# Fitting a minibinder to an HMA domain

A surface that mixes nonpolar and acidic side chains poses a double problem: a binder must cover the first kind without stranding the second away from water or a polar partner. The target here, an HMA (heavy-metal-associated) domain-containing protein from the Microgenomates group, presents such a surface to a 94-residue helical minibinder.

Target sequence: MNNGQDNKPKVLRFSIKGMHCPSCAILIESDLEDAGVKVSCSYAKQLLEVETPFRSQASEGQAETEKTVKKVVEDLGYKIEAL

Starting binder: NVIRRLRDRLDNFIRVLERLLELLENGKKDYSVDKVERLLRRFIREFDEVIEEFEEEAKASGEDSDEFEKVVKNAERNIERLADRILRKAAELN

Co-folded model of the target and the binder:
């Protein structure tokens, strides 16, 4: 049985360490947006929120999104943990 | 002290520019010139907003306006040099 909530975006949350100014969040957002990931990065909260499309919400798609997000953030030089 | 907090904030901003240059120089990122220009525009917009905020606070606190101006001008020179190097490196890679 399918209900009307199947296509709701799921938000993945990550703790980011090493952001010392708002421009750090800008850089993270810019690179993740270029990778096709819809994100909001908060310098004040040291928090990255990532929206997953409903097609990517199965555990395999979520793991792939998480892998991409962690790679981009770590390549910029920040530490990241899934919450 | 307002000026000390400003100096710390500007140092952190400059470190982001230094990191961006390092990413380009190490080949870890091959941003287009267009993307680099967009990033720098957003970064400089943030810098200007920080200066405006701290300028109002420094006036209210009676801080030395000559020292404030010197700190800002020093940061502006460093930012200009770094932005120029970043743009030149991006152009070399594209």
């Amino acid at each position: 049985m399918n209900n009307g909530q199947d296509n709701k975006p799921k938000v993945l949350r990550f703790s980011i360490k090493g952001m010392h100014c708002p421009s750090c969040a800008i850089l993270i957002e810019s690179d993740l947006e270029d990778a096709g990931v819809k994100v909001s990065c908060s310098y004040a909260k040291q928090l990255l929120e990532v929206e997953t499309p409903f097609r990517s919400q199965a555990s395999e798609g979520q793991a792939e999104t998480e892998k991409t997000v962690k790679k981009v953030v770590e390549d910029l030089g920040y530490k990241i943990e899934a919450l | 002290n307002v000026i000390r907090r400003l100096r710390d904030r500007l140092d952190n901003f400059i470190r982001v520019l230094e990191r961006l240059l390092e990413l380009l120089e190490n080949g870890k990122k091959d941003y287009s010139v267009d993307k680099v220009e967009r990033l720098l525009r957003r970064f400089i917009r943030e810098f200007d907003e920080v200066i405006e905020e701290f300028e109002e606070e420094a006036k209210a606190s009676g801080e030395d306006s000559d020292e404030f101006e010197k700190v800002v001008k020093n940061a502006e020179r460093n930012i200009e040099r770094l932005a120029d190097r970043i743009l030149r490196k991006a152009a070399e890679l594209n």

On the target, a loop carrying His20 and Cys21 leads into a helix bearing Pro22, Ser23, Ile26, Leu27 and Ser30, then the acidic Asp31 and Asp34. Asp75, Leu76 and Tyr78 lie alongside.

Every structure and outcome below is computed by a model, not measured in an assay. Each mutant changes one binder residue and is compared with the parent sequence, meaning the best design so far.

## 1. Binder Arg19

In the computational screen, lysine in place of Arg19 is predicted to strengthen binding. Arginine, on helix 1, hydrogen-bonds to the target backbone at Asp75 and Leu76. Lysine keeps only the Leu76 bond but also rests against target Tyr78, so its slimmer tip may fit this edge better. The mutant becomes the parent sequence.

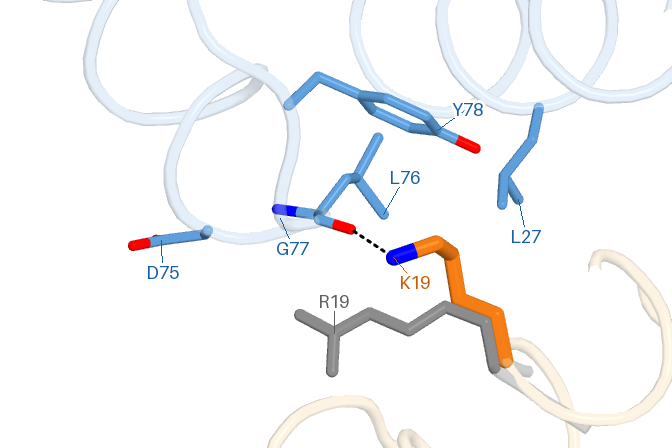
Lysine (orange) replaces binder Arg19 (gray), with target Leu27, Asp75, Leu76, Gly77 and Tyr78 in blue. Dashes in these pictures mark polar contacts in a single prediction; only those that persist from model to model count as bonds in the text.

## 2. Binder Asn1

With serine in place of Asn1, the predicted affinity stays about where it was. Neither residue makes lasting contact with the target from the start of the chain, and the parent sequence keeps asparagine.

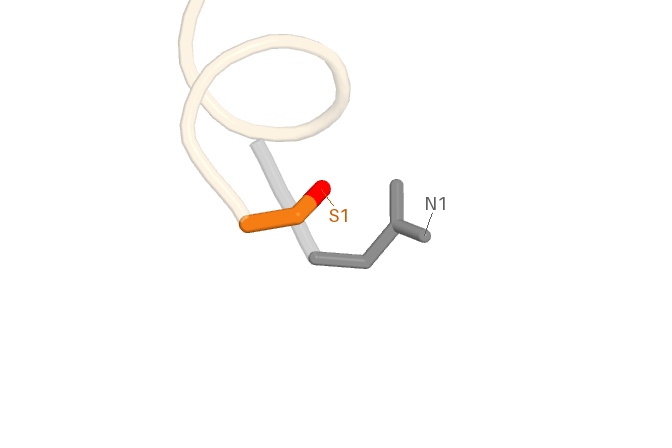
Serine replaces binder Asn1, with no target residue close enough to draw.

## 3. Binder Phe43

The mutant with methionine in place of Phe43 is computed to be on par with the parent sequence. On helix 2, phenylalanine covers target Ser23 and Ile26, and flexible methionine reaches Leu27 as well. Binder Phe13 and Leu39 gain contacts with target Ser23 and Ser30, respectively, while binder Glu46 loses its hydrogen bonds and packing with Ser23. These shifts may offset each other. Phenylalanine stays.

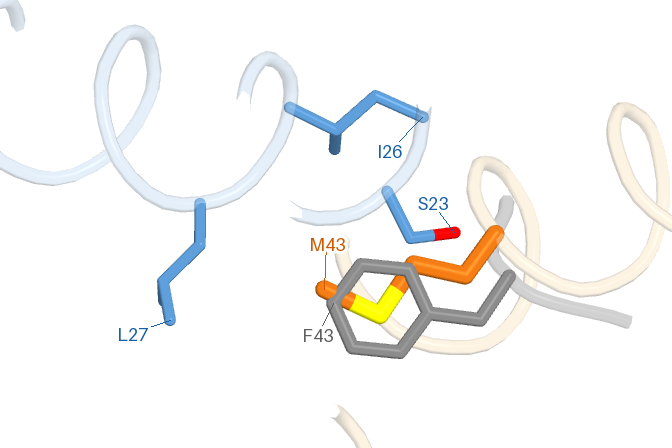
Methionine replaces binder Phe43 beside target Ser23, Ile26 and Leu27.

## 4. Binder Glu46

Alanine in place of Glu46 appears, in the model, to impair binding severely. This helix 2 glutamate lies against target Pro22 and Ser23 and hydrogen-bonds to the serine's backbone and side chain. The mutant cannot be placed reliably on the target and is discarded. Since the preceding mutant loses those bonds at no net cost, glutamate's reach may matter as much as its polarity.

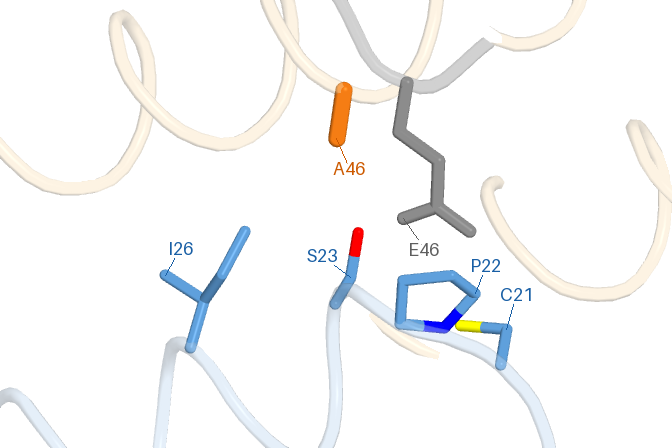
Alanine replaces binder Glu46 near target Cys21, Pro22, Ser23 and Ile26.

## 5. Binder Lys29

Phenylalanine in place of Lys29 is predicted to weaken binding greatly. From a binder loop, lysine forms a salt bridge with target Asp31, a pairing that an uncharged ring cannot supply. That loss is a plausible cause, although the mutant's position on the target is too uncertain to inspect. Lysine is retained.

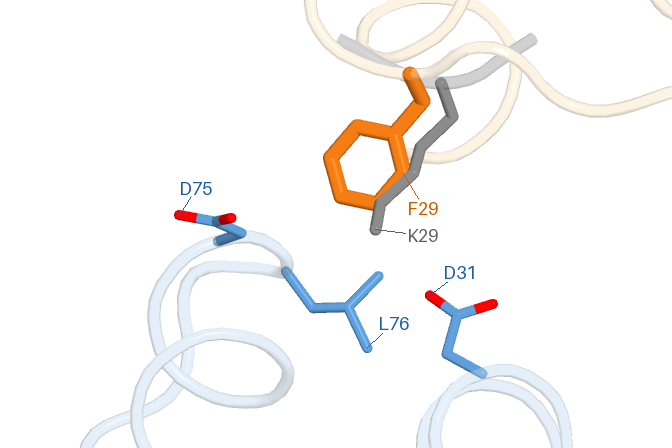
Phenylalanine replaces binder Lys29 near target Asp31, Asp75 and Leu76.

## 6. Binder Arg9

With methionine in place of Arg9, the computed affinity rises. Arginine has no persistent target partner, whereas methionine extends from helix 1 onto target Cys21 and Tyr43. Binder Asn12 and Phe13 also gain contact with Cys21, and Phe13 with target Pro22. Binder Val16 leaves Cys21, and binder Glu46 gives up its hydrogen bonds to target Ser23.

A flexible, nonpolar thioether suits sulfur-containing and aromatic neighbors, and the added packing probably outweighs the losses. Met9 joins Lys19 in the parent sequence.

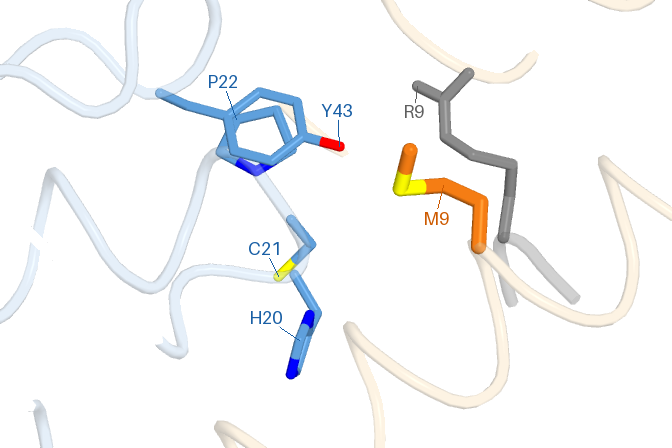
Methionine replaces binder Arg9 beside target His20, Cys21, Pro22 and Tyr43.

## 7. Binder Val16

The mutant with alanine in place of Val16 is predicted to bind more loosely than the parent sequence. Valine, on helix 1, fits against target Ser23 and Cys24. Alanine only grazes Cys21 and Ser23, and binder Asn12 loses its contact with Cys21. A lone methyl group seems too small to fill this space, so valine stays.

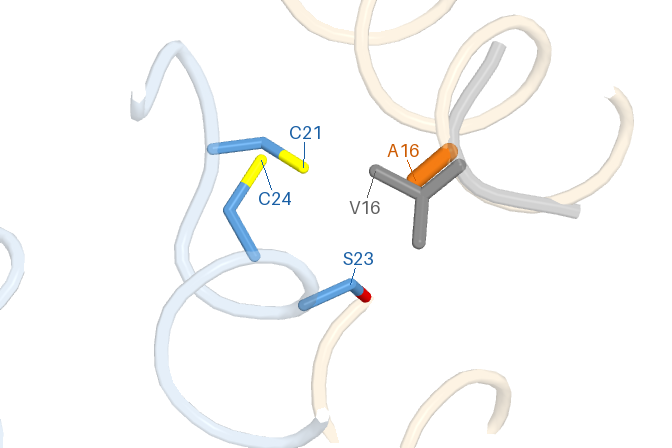
Alanine replaces binder Val16 near target Cys21, Ser23 and Cys24.

## 8. Binder Ile79

Asparagine in place of Ile79 appears to improve modelled binding. Neither side chain engages the target from this position on helix 3, so the contacts do not explain the gain. Asn79 is carried forward with Met9 and Lys19.

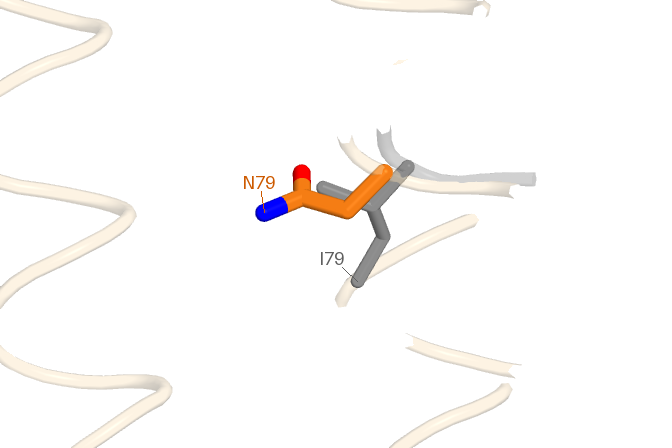
Asparagine replaces binder Ile79, with no target residue close enough to draw.

## 9. Binder Tyr31

The screen predicts that arginine in place of Tyr31 weakens binding sharply. This loop tyrosine lies against target Asp31 and hydrogen-bonds to it. Arginine forms salt bridges with target Asp31 and Asp34, and binder Lys29 gains packing against Asp31. However, binder Lys35 loses its bonds to target Ser30 and Asp31. The added positive charge may displace a well-placed neighbor. Tyrosine is kept.

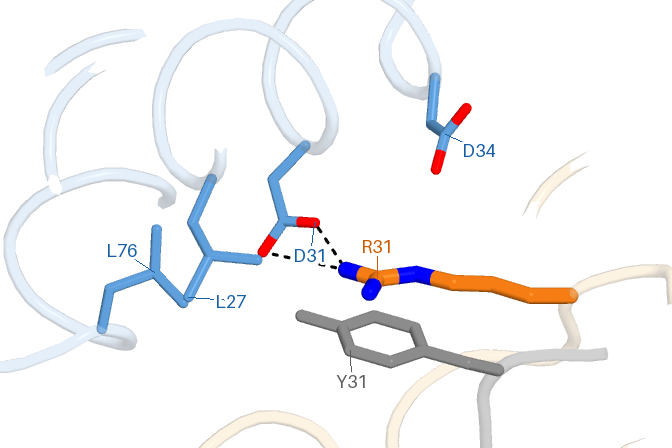
Arginine replaces binder Tyr31 near target Leu27, Asp31, Asp34 and Leu76.

## 10. Binder Lys35

With glutamine in place of Lys35, the predicted affinity falls. From helix 2, lysine hydrogen-bonds to the backbone and side chain of target Ser30, forms salt bridges with Asp31 and Asp34, and rests against Asp34. Glutamine manages only hydrogen bonding to Asp34. A neutral amide is apparently a poor substitute for a positive charge here, and lysine remains.

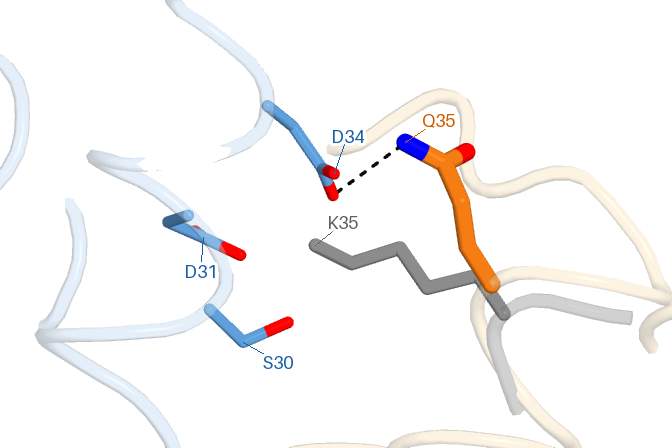
Glutamine replaces binder Lys35 beside target Ser30, Asp31 and Asp34.

## 11. Binder Phe43

Methionine in place of Phe43, now in the updated parent sequence, again gives predicted binding on par with phenylalanine. It once more adds target Leu27 to the contacts with Ser23 and Ile26. The patch seems to need nonpolar bulk without requiring a ring. The mutation is not adopted.

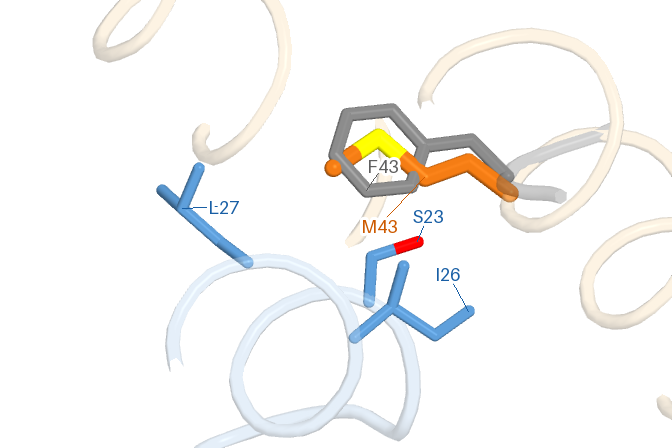
Methionine replaces binder Phe43 near target Ser23, Ile26 and Leu27.

## 12. Binder Asp8

Glutamine in place of Asp8 appears to have little effect on computed binding. Removing a negative charge might be expected to help near an acidic target, but neither residue holds a target contact from this spot on helix 1. Aspartate stays.

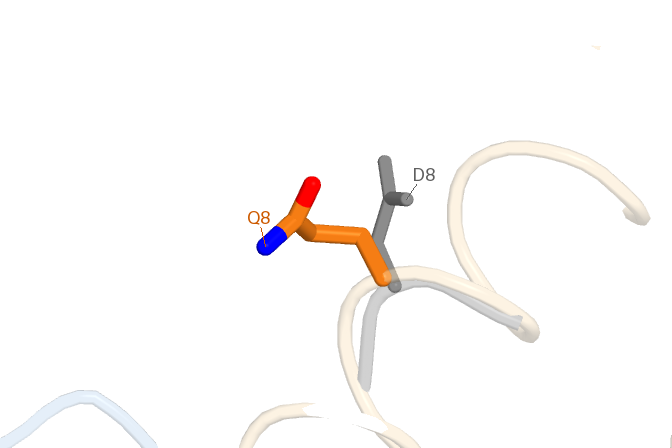
Glutamine replaces binder Asp8, with no target residue close enough to draw.

## 13. Binder Leu39

Phenylalanine in place of Leu39 is predicted to weaken binding. Leucine sits on helix 2 against target Leu27 and Ser30. The ring keeps Leu27 but trades Ser30 for Ile26, which binder Phe43 then ceases to touch. The larger side chain may simply crowd its neighbor, and leucine is retained.

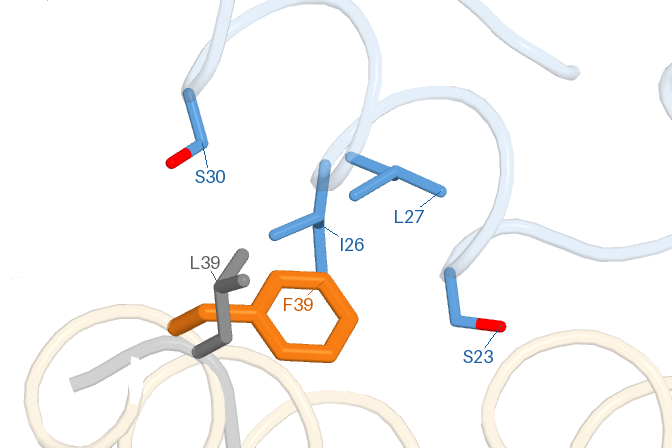
Phenylalanine replaces binder Leu39 near target Ser23, Ile26, Leu27 and Ser30.

## 14. Binder Tyr31

With lysine in place of Tyr31, the modelled affinity falls steeply. Tyrosine's contacts with target Asp31 give way to hydrogen bonding with Ser30 and a salt bridge with Asp34. Binder Lys35 again loses its bonds to Ser30. Farther off, binder Met9 leaves target Tyr43, while binder Val16 gains target Leu27. Both arginine and lysine thus seem to compete for partners that Lys35 already serves. Tyrosine stays.

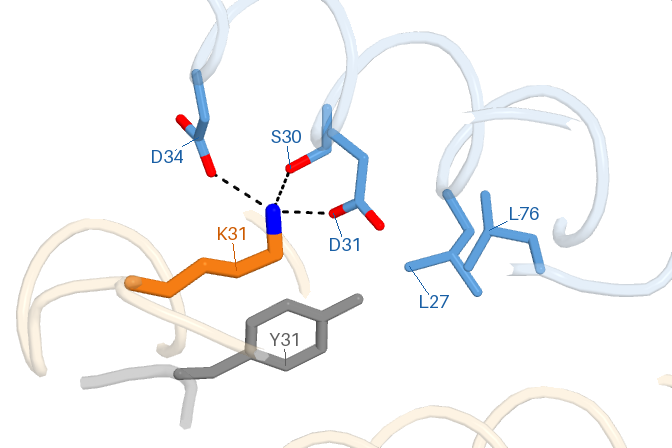
Lysine replaces binder Tyr31 near target Leu27, Ser30, Asp31, Asp34 and Leu76.

## 15. Binder Leu23

The mutant with valine in place of Leu23 is expected to bind more loosely than the parent sequence. Leucine, on helix 1, only brushes target Asp75 and Leu76. The shorter valine loses even this, and binder Met9 slips off target Tyr43. Leucine may help position the helix more than its light contact suggests, and it is kept.

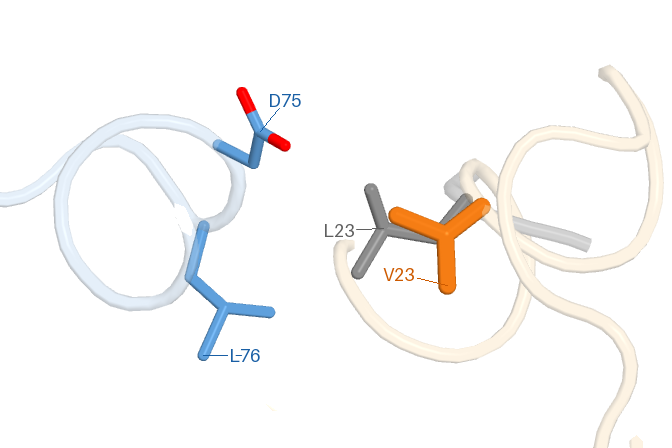
Valine replaces binder Leu23 near target Asp75 and Leu76.

## 16. Binder Lys35

Isoleucine in place of Lys35 appears to impair predicted binding drastically. Its hydrocarbon side chain can reproduce none of lysine's polar bonds to target Ser30, Asp31 and Asp34, and the model finds no dependable arrangement for the complex. Together with the milder loss for glutamine, this suggests that polarity helps here and positive charge helps more. The mutant is set aside.

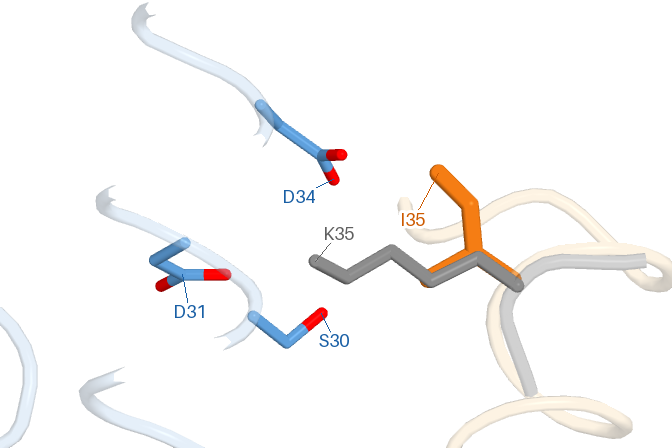
Isoleucine replaces binder Lys35 near target Ser30, Asp31 and Asp34.

## 17. Binder Asn12

In the screen, valine in place of Asn12 is predicted to weaken binding greatly. This helix 1 asparagine hydrogen-bonds to the backbone of target His20 and nestles against His20 and Cys21. Valine's side chain cannot make such a bond, which may explain the loss, though the mutant's placement is too doubtful to show it. Asparagine remains.

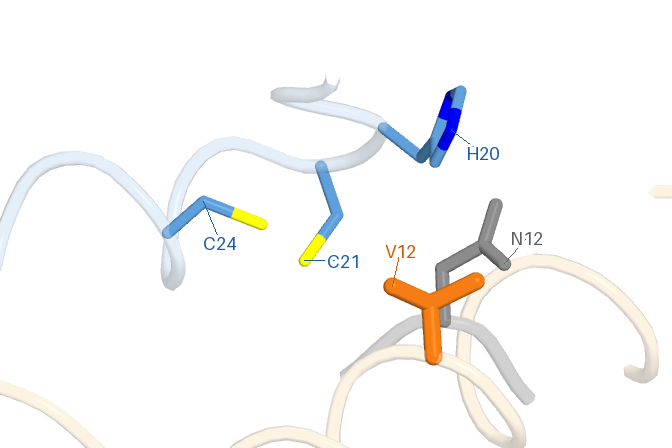
Valine replaces binder Asn12 near target His20, Cys21 and Cys24.

## 18. Binder Phe13

With tyrosine in place of Phe13, the computed affinity is essentially unchanged. Either ring covers target Cys21, Pro22 and Ser23 from helix 1. The added hydroxyl finds no hydrogen-bond partner on the target, and binder Met9 loses target Tyr43 without evident net cost. Phenylalanine stays.

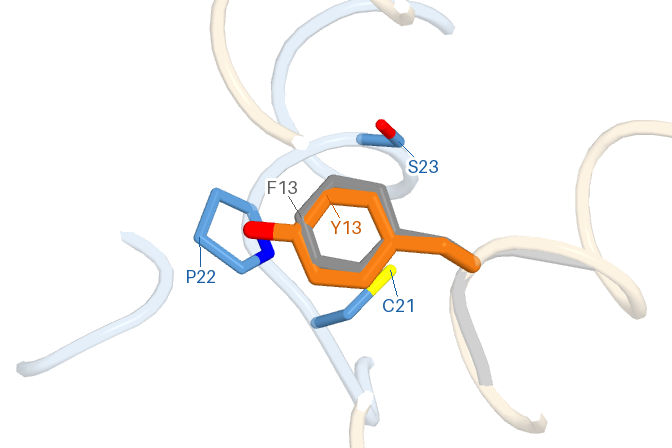
Tyrosine replaces binder Phe13 beside target Cys21, Pro22 and Ser23.

## 19. Binder Leu23

The mutant with lysine in place of Leu23 is predicted to bind far more loosely than the parent sequence. Lysine presses against target Leu76, which leucine only skims, and binder Val16 gains target Leu27. However, binder Tyr31 loses its packing against target Asp31, and binder Lys35 loses its bonds to Asp31 and the Ser30 backbone. As with valine, contacts elsewhere suffer, suggesting that leucine helps seat the binder as a whole. Leucine is kept.

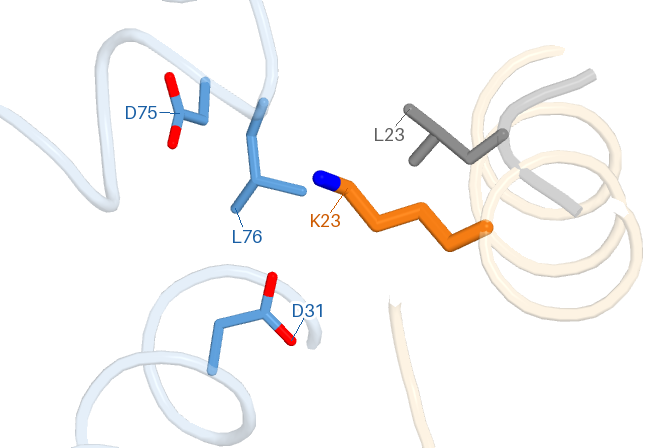
Lysine replaces binder Leu23 near target Asp31, Asp75 and Leu76.

## The final design

The best design carries lysine in place of Arg19, methionine in place of Arg9 and asparagine in place of Ile79. It is predicted to bind far better than the starting sequence, and its interface is modelled with confidence.

Final binder: NVIRRLRDMLDNFIRVLEKLLELLENGKKDYSVDKVERLLRRFIREFDEVIEEFEEEAKASGEDSDEFEKVVKNAERNNERLADRILRKAAELN

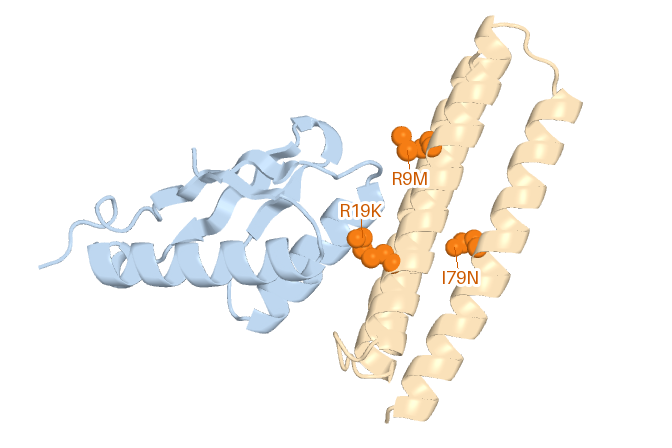
The final complex shows the target in pale blue and the binder in pale orange, with side chains that differ from the start as orange spheres.

## What this target wants from a binder

Around target His20 to Cys24, the predictions favor close packing with a polar anchor. On the binder, that means methionine at position 9, the hydrogen-bonding asparagine at 12, an aromatic ring at 13 and valine over alanine at 16.

Along target Ile26 and Leu27, they favor fitted nonpolar side chains: leucine at binder position 39, and phenylalanine or methionine at 43. Binder Glu46, which finally rests against target Pro22 and Ile26, is much preferred to alanine. Binder Arg42 touches Ile26 and pairs with target Glu29, but is untested.

At target Ser30, Asp31 and Asp34, they favor binder Lys29 and Lys35 with a neutral Tyr31 between them. Beside target Leu76, lysine is preferred at binder position 19 and leucine at 23. Asn79 is also favored, for reasons the interface does not reveal.

The predictions argue against nonpolar replacements at binder positions 12, 29 and 35, a ring at 39, and positive charge at 23 or 31. Even on this acidic surface, a new salt bridge is disfavored when it comes at the expense of a neighbor's bonds.